# Tuning a minibinder for a Mycoplasma ferritin/DPS protein

The target is a ferritin/DPS domain-containing protein from Mycoplasma todarodis.

Target sequence: MQKILANLTIYRSNIQTIHWKMRGCNFMSIHKLTDKMYLEINEFIDRVVEKYIQKDITINTTLKHFMEVATIKEETGQDIETKEGIKKLIQDGEVILSQAEKAYDSIEELGTMDLILDDLRDYLEKTLWLLKKSM

Starting binder: GPFADDDDFLRRLFGDDSASAVEDLAAAIERDADLELPEPVLSFLVDPPIGDPHFDAVYNAQRRADQ

Predicted starting complex, target first:
């Protein structure tokens, strides 16, 4: 779960950077989709962290720690062509989805974290479909 | 397909016959898993929250077409 949390934090940042820095053929749907993605990923981050707190399990929430643990790369912050931005969000989302699919064996002490994983997987599957349709 | 008359389809989709437009879209996706969606259709699918019956109908049609 801690690697998923770190990747969600980097993903939230990448979504926002791409939302701001997309250039070229800007589809209104992608602009709105990335706006919604930021909010939804933020809610998942909150739900994951609060589950650790509810179970009295220590979790490091510093940005430095997240950057060290994450396996997806932070965006450079440079302007990005819209379709390249979409590809990056698909690639990063697929990493997180794969990790969520494999996390169920490692959450026994985290109570109902499985419900959060179920919701995250459902959200990512549907959101990745929209991103792929937008290519 | 459902996009042969884009103005009529979009009027139904964003108007008072959205259920019928969604059924036509789902059927079109089932006939062609690689169907390209026009920008207004993508905007429609982004706007309802995930879990919306119209979104789910289209998404599930895509899943069936991909199998």
């Amino acid at each position: 779960m801690q690697k998923i949390l770190a990747n969600l934090t980097i993903y939230r940042s990448n979504i926002q950077t791409i939302h701001w820095k997309m250039r070229g053929c800007n589809f209104m749907s992608i602009h709105k989709l990335t706006d919604k993605m930021y909010l939804e990923i933020n809610e998942f981050i909150d739900r994951v962290v609060e589950k650790y707190i509810q179970k009295d399990i220590t979790i490091n929430t510093t940005l430095k720690h997240f950057m060290e643990v994450a396996t997806i790369k932070e965006e450079t912050g440079q302007d990005i062509e819209t379709k390249e931005g979409i590809k990056k969000l698909i690639q990063d989302g697929e990493v997180i989805l794969s990790q969520a699919e494999k996390a169920y064996d490692s959450i026994e002490e985290l109570g109902t974290m499985d419900l959060i994983l179920d919701d995250l997987r459902d959200y990512l599957e549907k959101t990745l479909w929209l991103l792929k349709k937008s290519m | 397909g459902p996009f042969a008359d884009d103005d009529d389809f979009l009027r139904r989709l964003f108007g008072d016959d959205s259920a019928s437009a969604v059924e036509d879209l789902a059927a079109a996706i089932e006939r062609d898993a690689d169907l390209e969606l026009p920008e207004p259709v993508l905007s429609f699918l982004v706007d309802p929250p995930i879990g919306d019956p119209h979104f789910d109908a289209v998404y599930n049609a895509q899943r069936r077409a991909d199998q």

All structures and outcomes here come from computational assessment, not from experiments.

## 1. Q62M

Problem: Can methionine replace Gln62 in the binder's fourth helix?

Solution: With Q62M, the modelled interface deteriorates sharply. Glutamine hydrogen-bonds to the target's Trp129 and Lys133, and the candidate has no reliable pose. Methionine is similar in size but lacks the amide, which probably explains the loss.

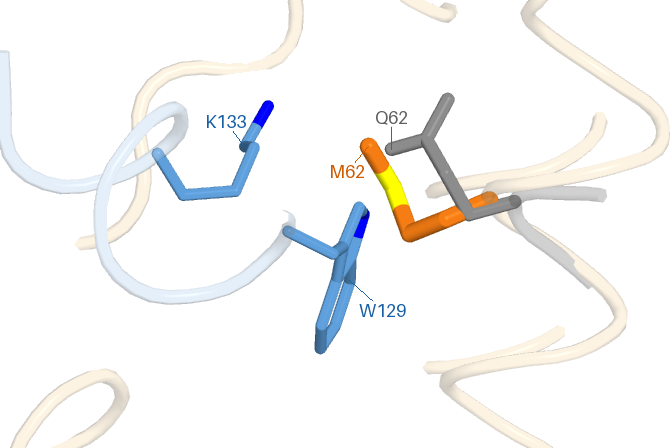
Q62M beside target Trp129 and Lys133, with the old side chain gray, the new one orange and target residues blue. Each close-up shows one of several predicted models, with close polar atoms joined by dashes; the text follows the consensus of the predictions, so the two can differ.

## 2. D34E+Y59R

Problem: What follows from changing the binder's loop residue Asp34 and fourth-helix Tyr59?

Solution: D34E+Y59R ranks far lower. Asp34 only grazes target Lys133, whereas Tyr59 lies against target Lys126 and Trp129. No convincing pose emerges, perhaps because arginine brings positive charge close to a lysine.

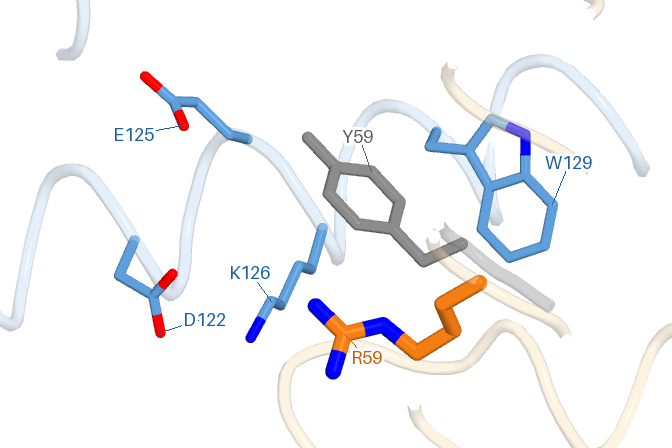
Y59R, overlaid on the earlier pose, with target Asp122, Glu125, Lys126 and Trp129.

## 3. E39P+F55L

Problem: How do proline in the binder's third helix and leucine in its fourth fare?

Solution: The calculation strongly disfavors E39P+F55L. Glu39 hydrogen-bonds to target Met28 and Ser29, while proline merely brushes target Asn26. Leucine keeps Phe55's contact with target Leu130 but loses Lys126 and Trp129. Either loss could be responsible.

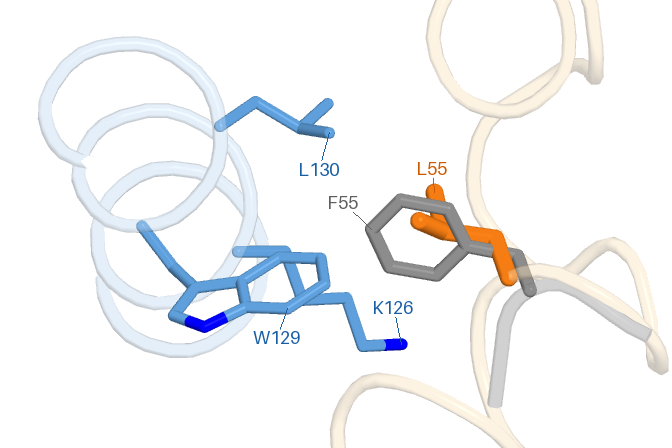
F55L with target Lys126, Trp129 and Leu130.

## 4. E39D+L42T

Problem: Do smaller side chains suit the binder's third helix?

Solution: E39D+L42T is predicted to destabilize the complex greatly, leaving its arrangement uncertain. Aspartate retains Glu39's charge with less reach. Threonine is shorter and more polar than Leu42, so it may cover target Lys133 and Ser134 poorly.

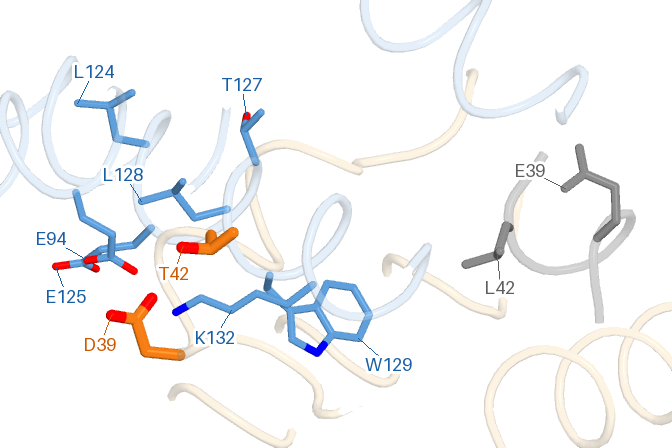
E39D+L42T, overlaid on the earlier pose, with target residues including Glu125, Trp129 and Lys132.

## 5. E39M+L45M

Problem: What about methionines in that same helix?

Solution: E39M+L45M ranks far below the working design. Binder Met45 preserves leucine's contacts with target Trp129 and Leu130. Binder Met39 touches target Asn26 and Ser29 but forms none of glutamate's hydrogen bonds, making it the likelier cause.

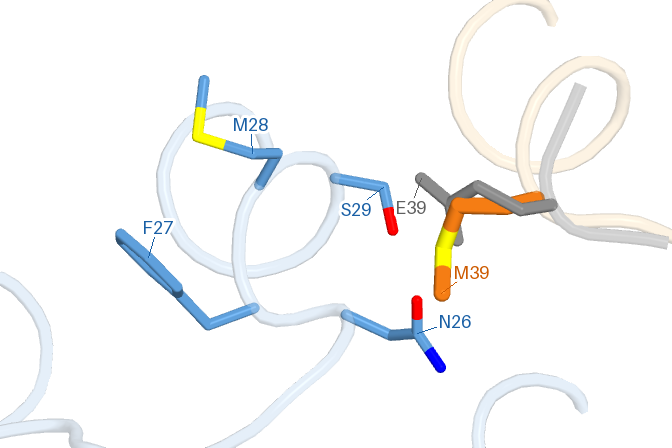
E39M with target Asn26, Phe27, Met28 and Ser29.

## 6. L35F+Q62M

Problem: What happens when a loop phenylalanine accompanies the binder's Met62?

Solution: L35F+Q62M is heavily disfavored and cannot be placed with confidence. Binder Leu35 reaches target Lys133 through a backbone hydrogen bond, which phenylalanine could in principle keep. Q62M already does comparable damage alone, so little can be concluded about L35F.

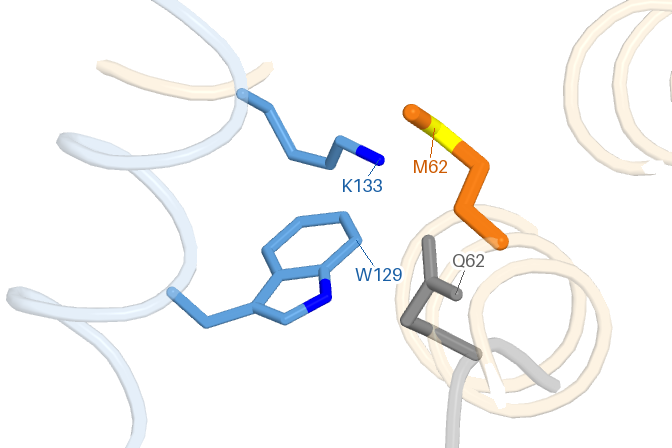
Q62M with target Trp129 and Lys133.

## 7. D8E+I50M

Problem: How does the binder respond to substitutions in its first helix and a loop?

Solution: The modelled interface improves with D8E+I50M, which becomes the working design. Neither acid at position 8 makes lasting target contact, and methionine, like Ile50, meets target Tyr123 and Lys126. Its flexible chain may fit better, but the unchanged contacts do not explain the gain.

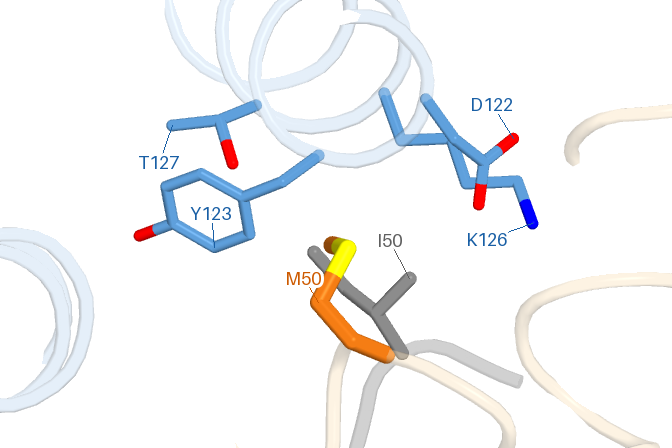
I50M with target Asp122, Tyr123, Lys126 and Thr127.

## 8. V46D+Y59E

Problem: Can the binder's third and fourth helices each take another acid?

Solution: V46D+Y59E ranks much lower, with no dependable pose. Val46 nestles against target Lys32, Leu33 and Lys36, and Tyr59 against target Lys126 and Trp129. Acids might seem suited to lysines, but these sites probably need nonpolar surface, which lysine's long hydrocarbon stem also welcomes.

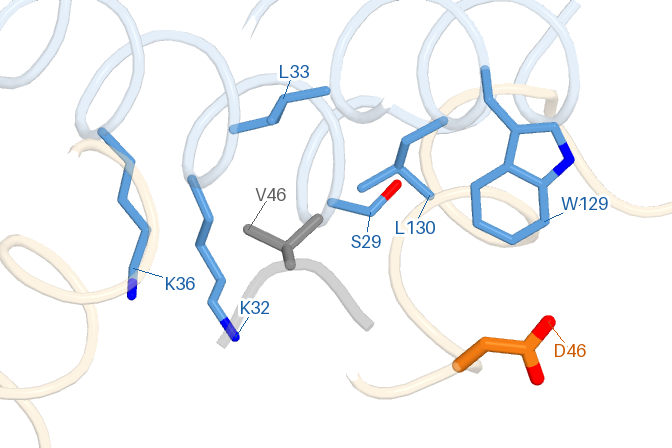
V46D, overlaid on the earlier pose, with target residues including Lys32, Leu33 and Lys36.

## 9. L45V

Problem: Is valine interchangeable with the binder's third-helix Leu45?

Solution: L45V is predicted to destabilize the complex substantially. Both side chains touch target Trp129 and Leu130, so the contacts offer no clear explanation. Valine's shorter reach and weaker preference for helices are plausible reasons.

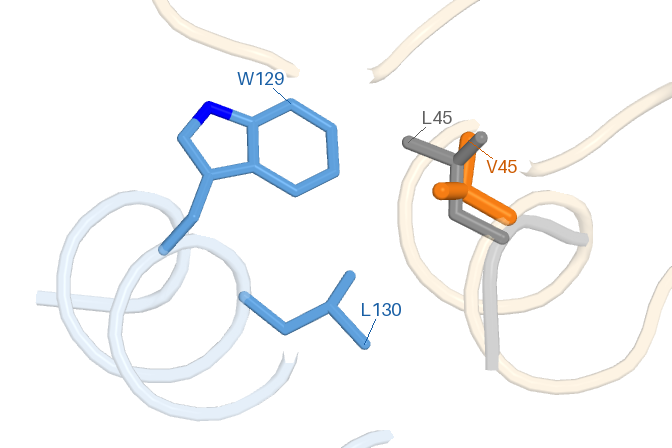
L45V with target Trp129 and Leu130.

## 10. S18T+E39D

Problem: What if the binder's Asp39 comes paired with a second-helix threonine?

Solution: S18T+E39D ranks higher and is carried forward. Position 18 has no steady target contact before or after. In the working design Glu39 engages only target Ser29, whereas aspartate also touches Phe27 and hydrogen-bonds to the Met28 backbone. The shorter acid may fit more neatly, though its effect is not isolated. This also casts suspicion on L42T in candidate 4.

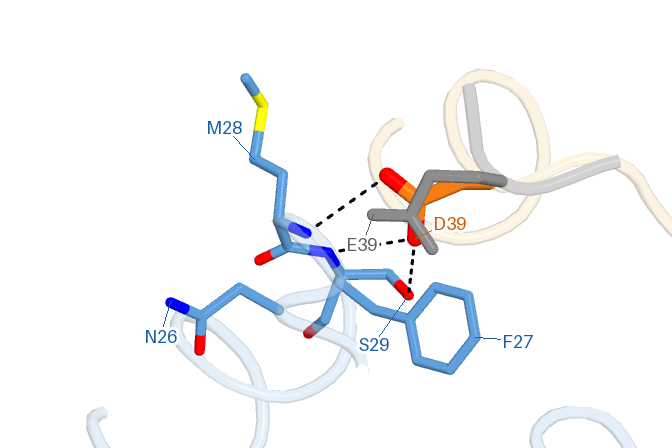
E39D with target Asn26, Phe27, Met28 and Ser29.

## 11. L42F+F55Y

Problem: Do larger side chains suit the binder's third and fourth helices?

Solution: The modelled interface deteriorates badly with L42F+F55Y, and the pose becomes uncertain. Leu42 rests against target Lys133, and Phe55 against target Lys126, Trp129 and Leu130. The new ring may crowd the first site, or tyrosine's hydroxyl may sit poorly in the second.

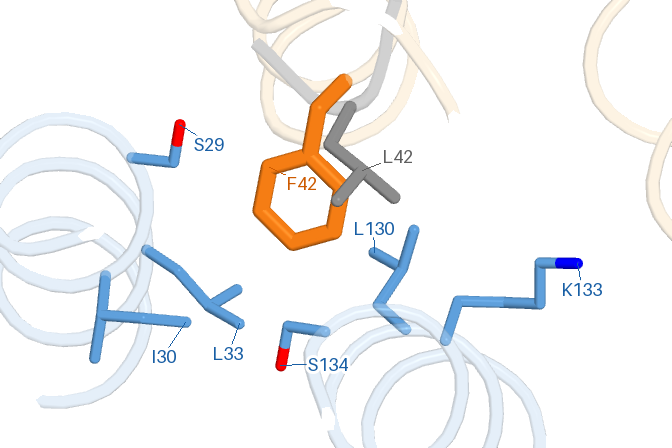
L42F with target residues including Leu130, Lys133 and Ser134.

## 12. A33T+L37Q

Problem: What do polar substitutions do in the loop before the binder's third helix?

Solution: A33T+L37Q is strongly disfavored and yields no trustworthy pose. Ala33's backbone hydrogen-bonds to target Lys133, while Leu37 lies against that same residue. Threonine's branching might distort the loop, or glutamine might weaken the nonpolar contact.

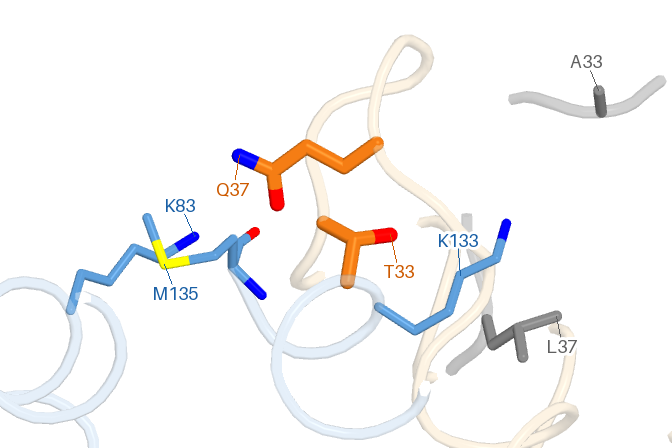
A33T+L37Q, overlaid on the earlier pose, with target Lys83, Lys133 and Met135.

## 13. Y59D

Problem: How does aspartate alone perform at the binder's position 59?

Solution: Y59D falls far lower in the ranking. Tyrosine covers target Lys126 and Trp129, but aspartate holds no steady target contact, and binder Leu45 also loses target Leu130. This lone substitution suggests that a nearby negative charge cannot replace the ring's broad surface.

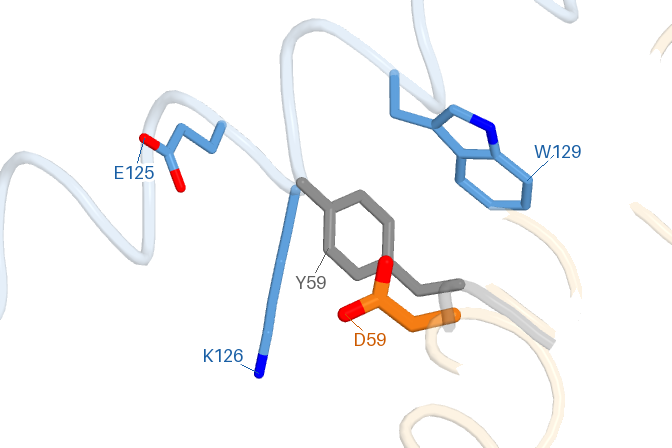
Y59D with target Glu125, Lys126 and Trp129.

## 14. L35Y+Y59Q

Problem: What comes of adding a loop tyrosine to the binder while replacing Tyr59 with glutamine?

Solution: L35Y+Y59Q is predicted to be strongly destabilizing. Without a credible pose, neither Leu35's backbone bond to target Lys133 nor position 59's contacts with target Lys126 and Trp129 can be confirmed. Losing the ring fits earlier results, although L35Y may contribute.

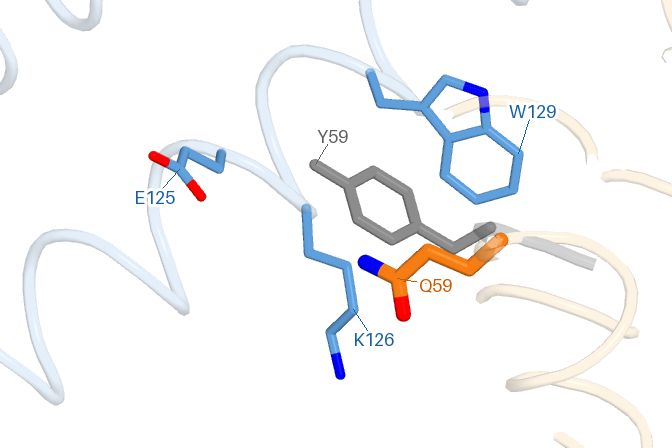
Y59Q with target Glu125, Lys126 and Trp129.

## 15. L37K+D47N

Problem: How does the binder fare with a more positive loop and third helix?

Solution: L37K+D47N ranks far lower, its placement unresolved. Lysine replaces a leucine touching target Lys133, possibly causing repulsion. Neutral asparagine cannot reproduce Asp47's salt bridge with target Lys32. Both look like poor matches for this lysine-rich surface.

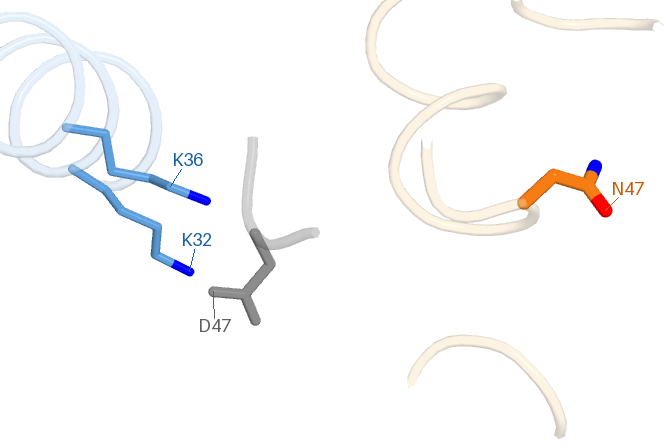
D47N, overlaid on the earlier pose, with target Lys32 and Lys36.

## 16. P48R

Problem: Can arginine replace proline just after the binder's third helix?

Solution: The calculation favors P48R, making it the working design. Both residues hydrogen-bond to target Lys36 through their backbone. Binder Ser43 gains a hydrogen bond to target Lys32 and binder Val46 reaches target Leu130, while some other contacts lapse, including binder Met50's with target Lys126. Removing proline's constraint may let this segment settle better.

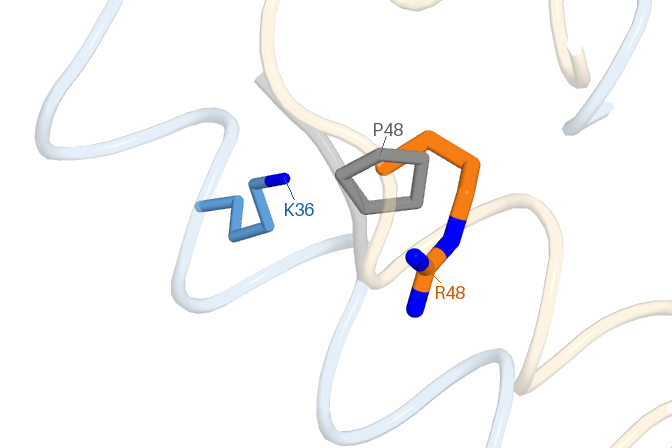
P48R with target Lys36.

## 17. V46Y+Y59N

Problem: What if the binder gains a tyrosine in its third helix and loses one in its fourth?

Solution: The modelled interface deteriorates severely with V46Y+Y59N. Binder Tyr46 gives up valine's contact with target Lys32, reaching Ser29 and hydrogen-bonding to Ser134. Binder Asn59 retains target Trp129 but loses Glu125 and Lys126. Binder Asp39 also loses its bonds to target Ser29, suggesting that the new bulk shifts the helix.

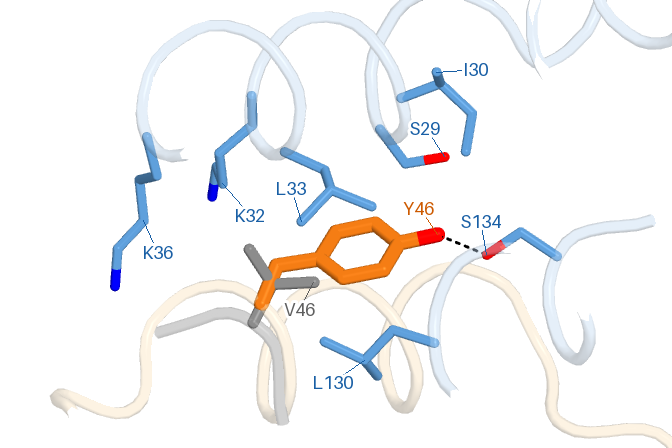
V46Y with target residues including Ser29, Lys32, Leu33, Leu130 and Ser134.

## 18. A33V+S43N

Problem: How does the binder take a loop valine and a third-helix asparagine?

Solution: A33V+S43N ranks lower. Valine loses Ala33's backbone bond to target Lys133 and only skims it. Asparagine keeps Ser43's hydrogen bond to target Lys32 but not its contact with Ser29. Both positions may prefer small residues.

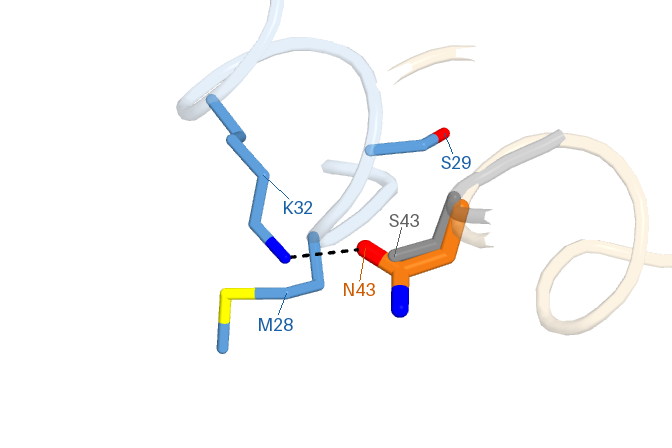
S43N with target Met28, Ser29 and Lys32.

## What the predictions favor

The best design carries D8E+S18T+E39D+P48R+I50M. It ranks far above the start, with a confidently predicted interface.

Final binder: GPFADDDEFLRRLFGDDTASAVEDLAAAIERDADLELPDPVLSFLVDRPMGDPHFDAVYNAQRRADQ

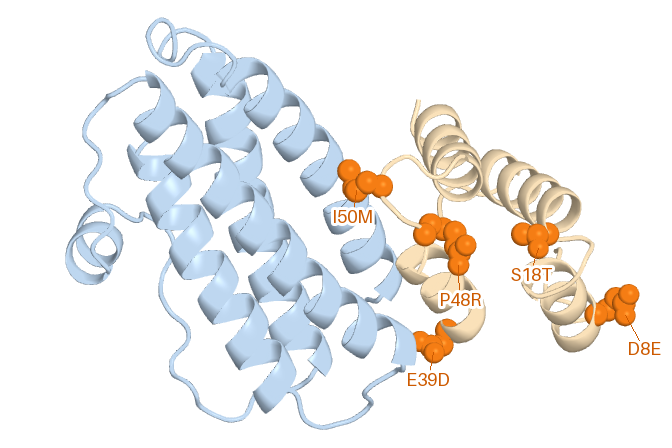
The final complex, with the target pale blue, the binder pale orange and the substituted side chains as orange spheres.

The predictions favor nonpolar cover around target Trp129 and Leu130, supplied by binder Leu45, Val46, Phe55, Val58 and Tyr59. Binder Gln62 adds an amide that hydrogen-bonds to target Trp129 and Lys133. That lysine also meets the binder's Leu37 and Leu42 and the backbone of its Ala33 and Leu35.

Elsewhere, the favored binder offers a short acid, Asp39, to target Met28 and Ser29, and its Asp47 and Asp56 form salt bridges with target Lys32 and Lys126. Its small Ser43 also bonds to target Lys32, its Arg48 backbone to target Lys36, and its Met50 touches target Tyr123.

The calculations argue against shortening binder Leu45, removing Gln62's amide or trading Tyr59's ring for a polar side chain. Less certainly, since the evidence comes from paired substitutions, they discourage nonpolar residues at binder position 39, charges at 37 or 46, and extra bulk at 33, 42 or 46.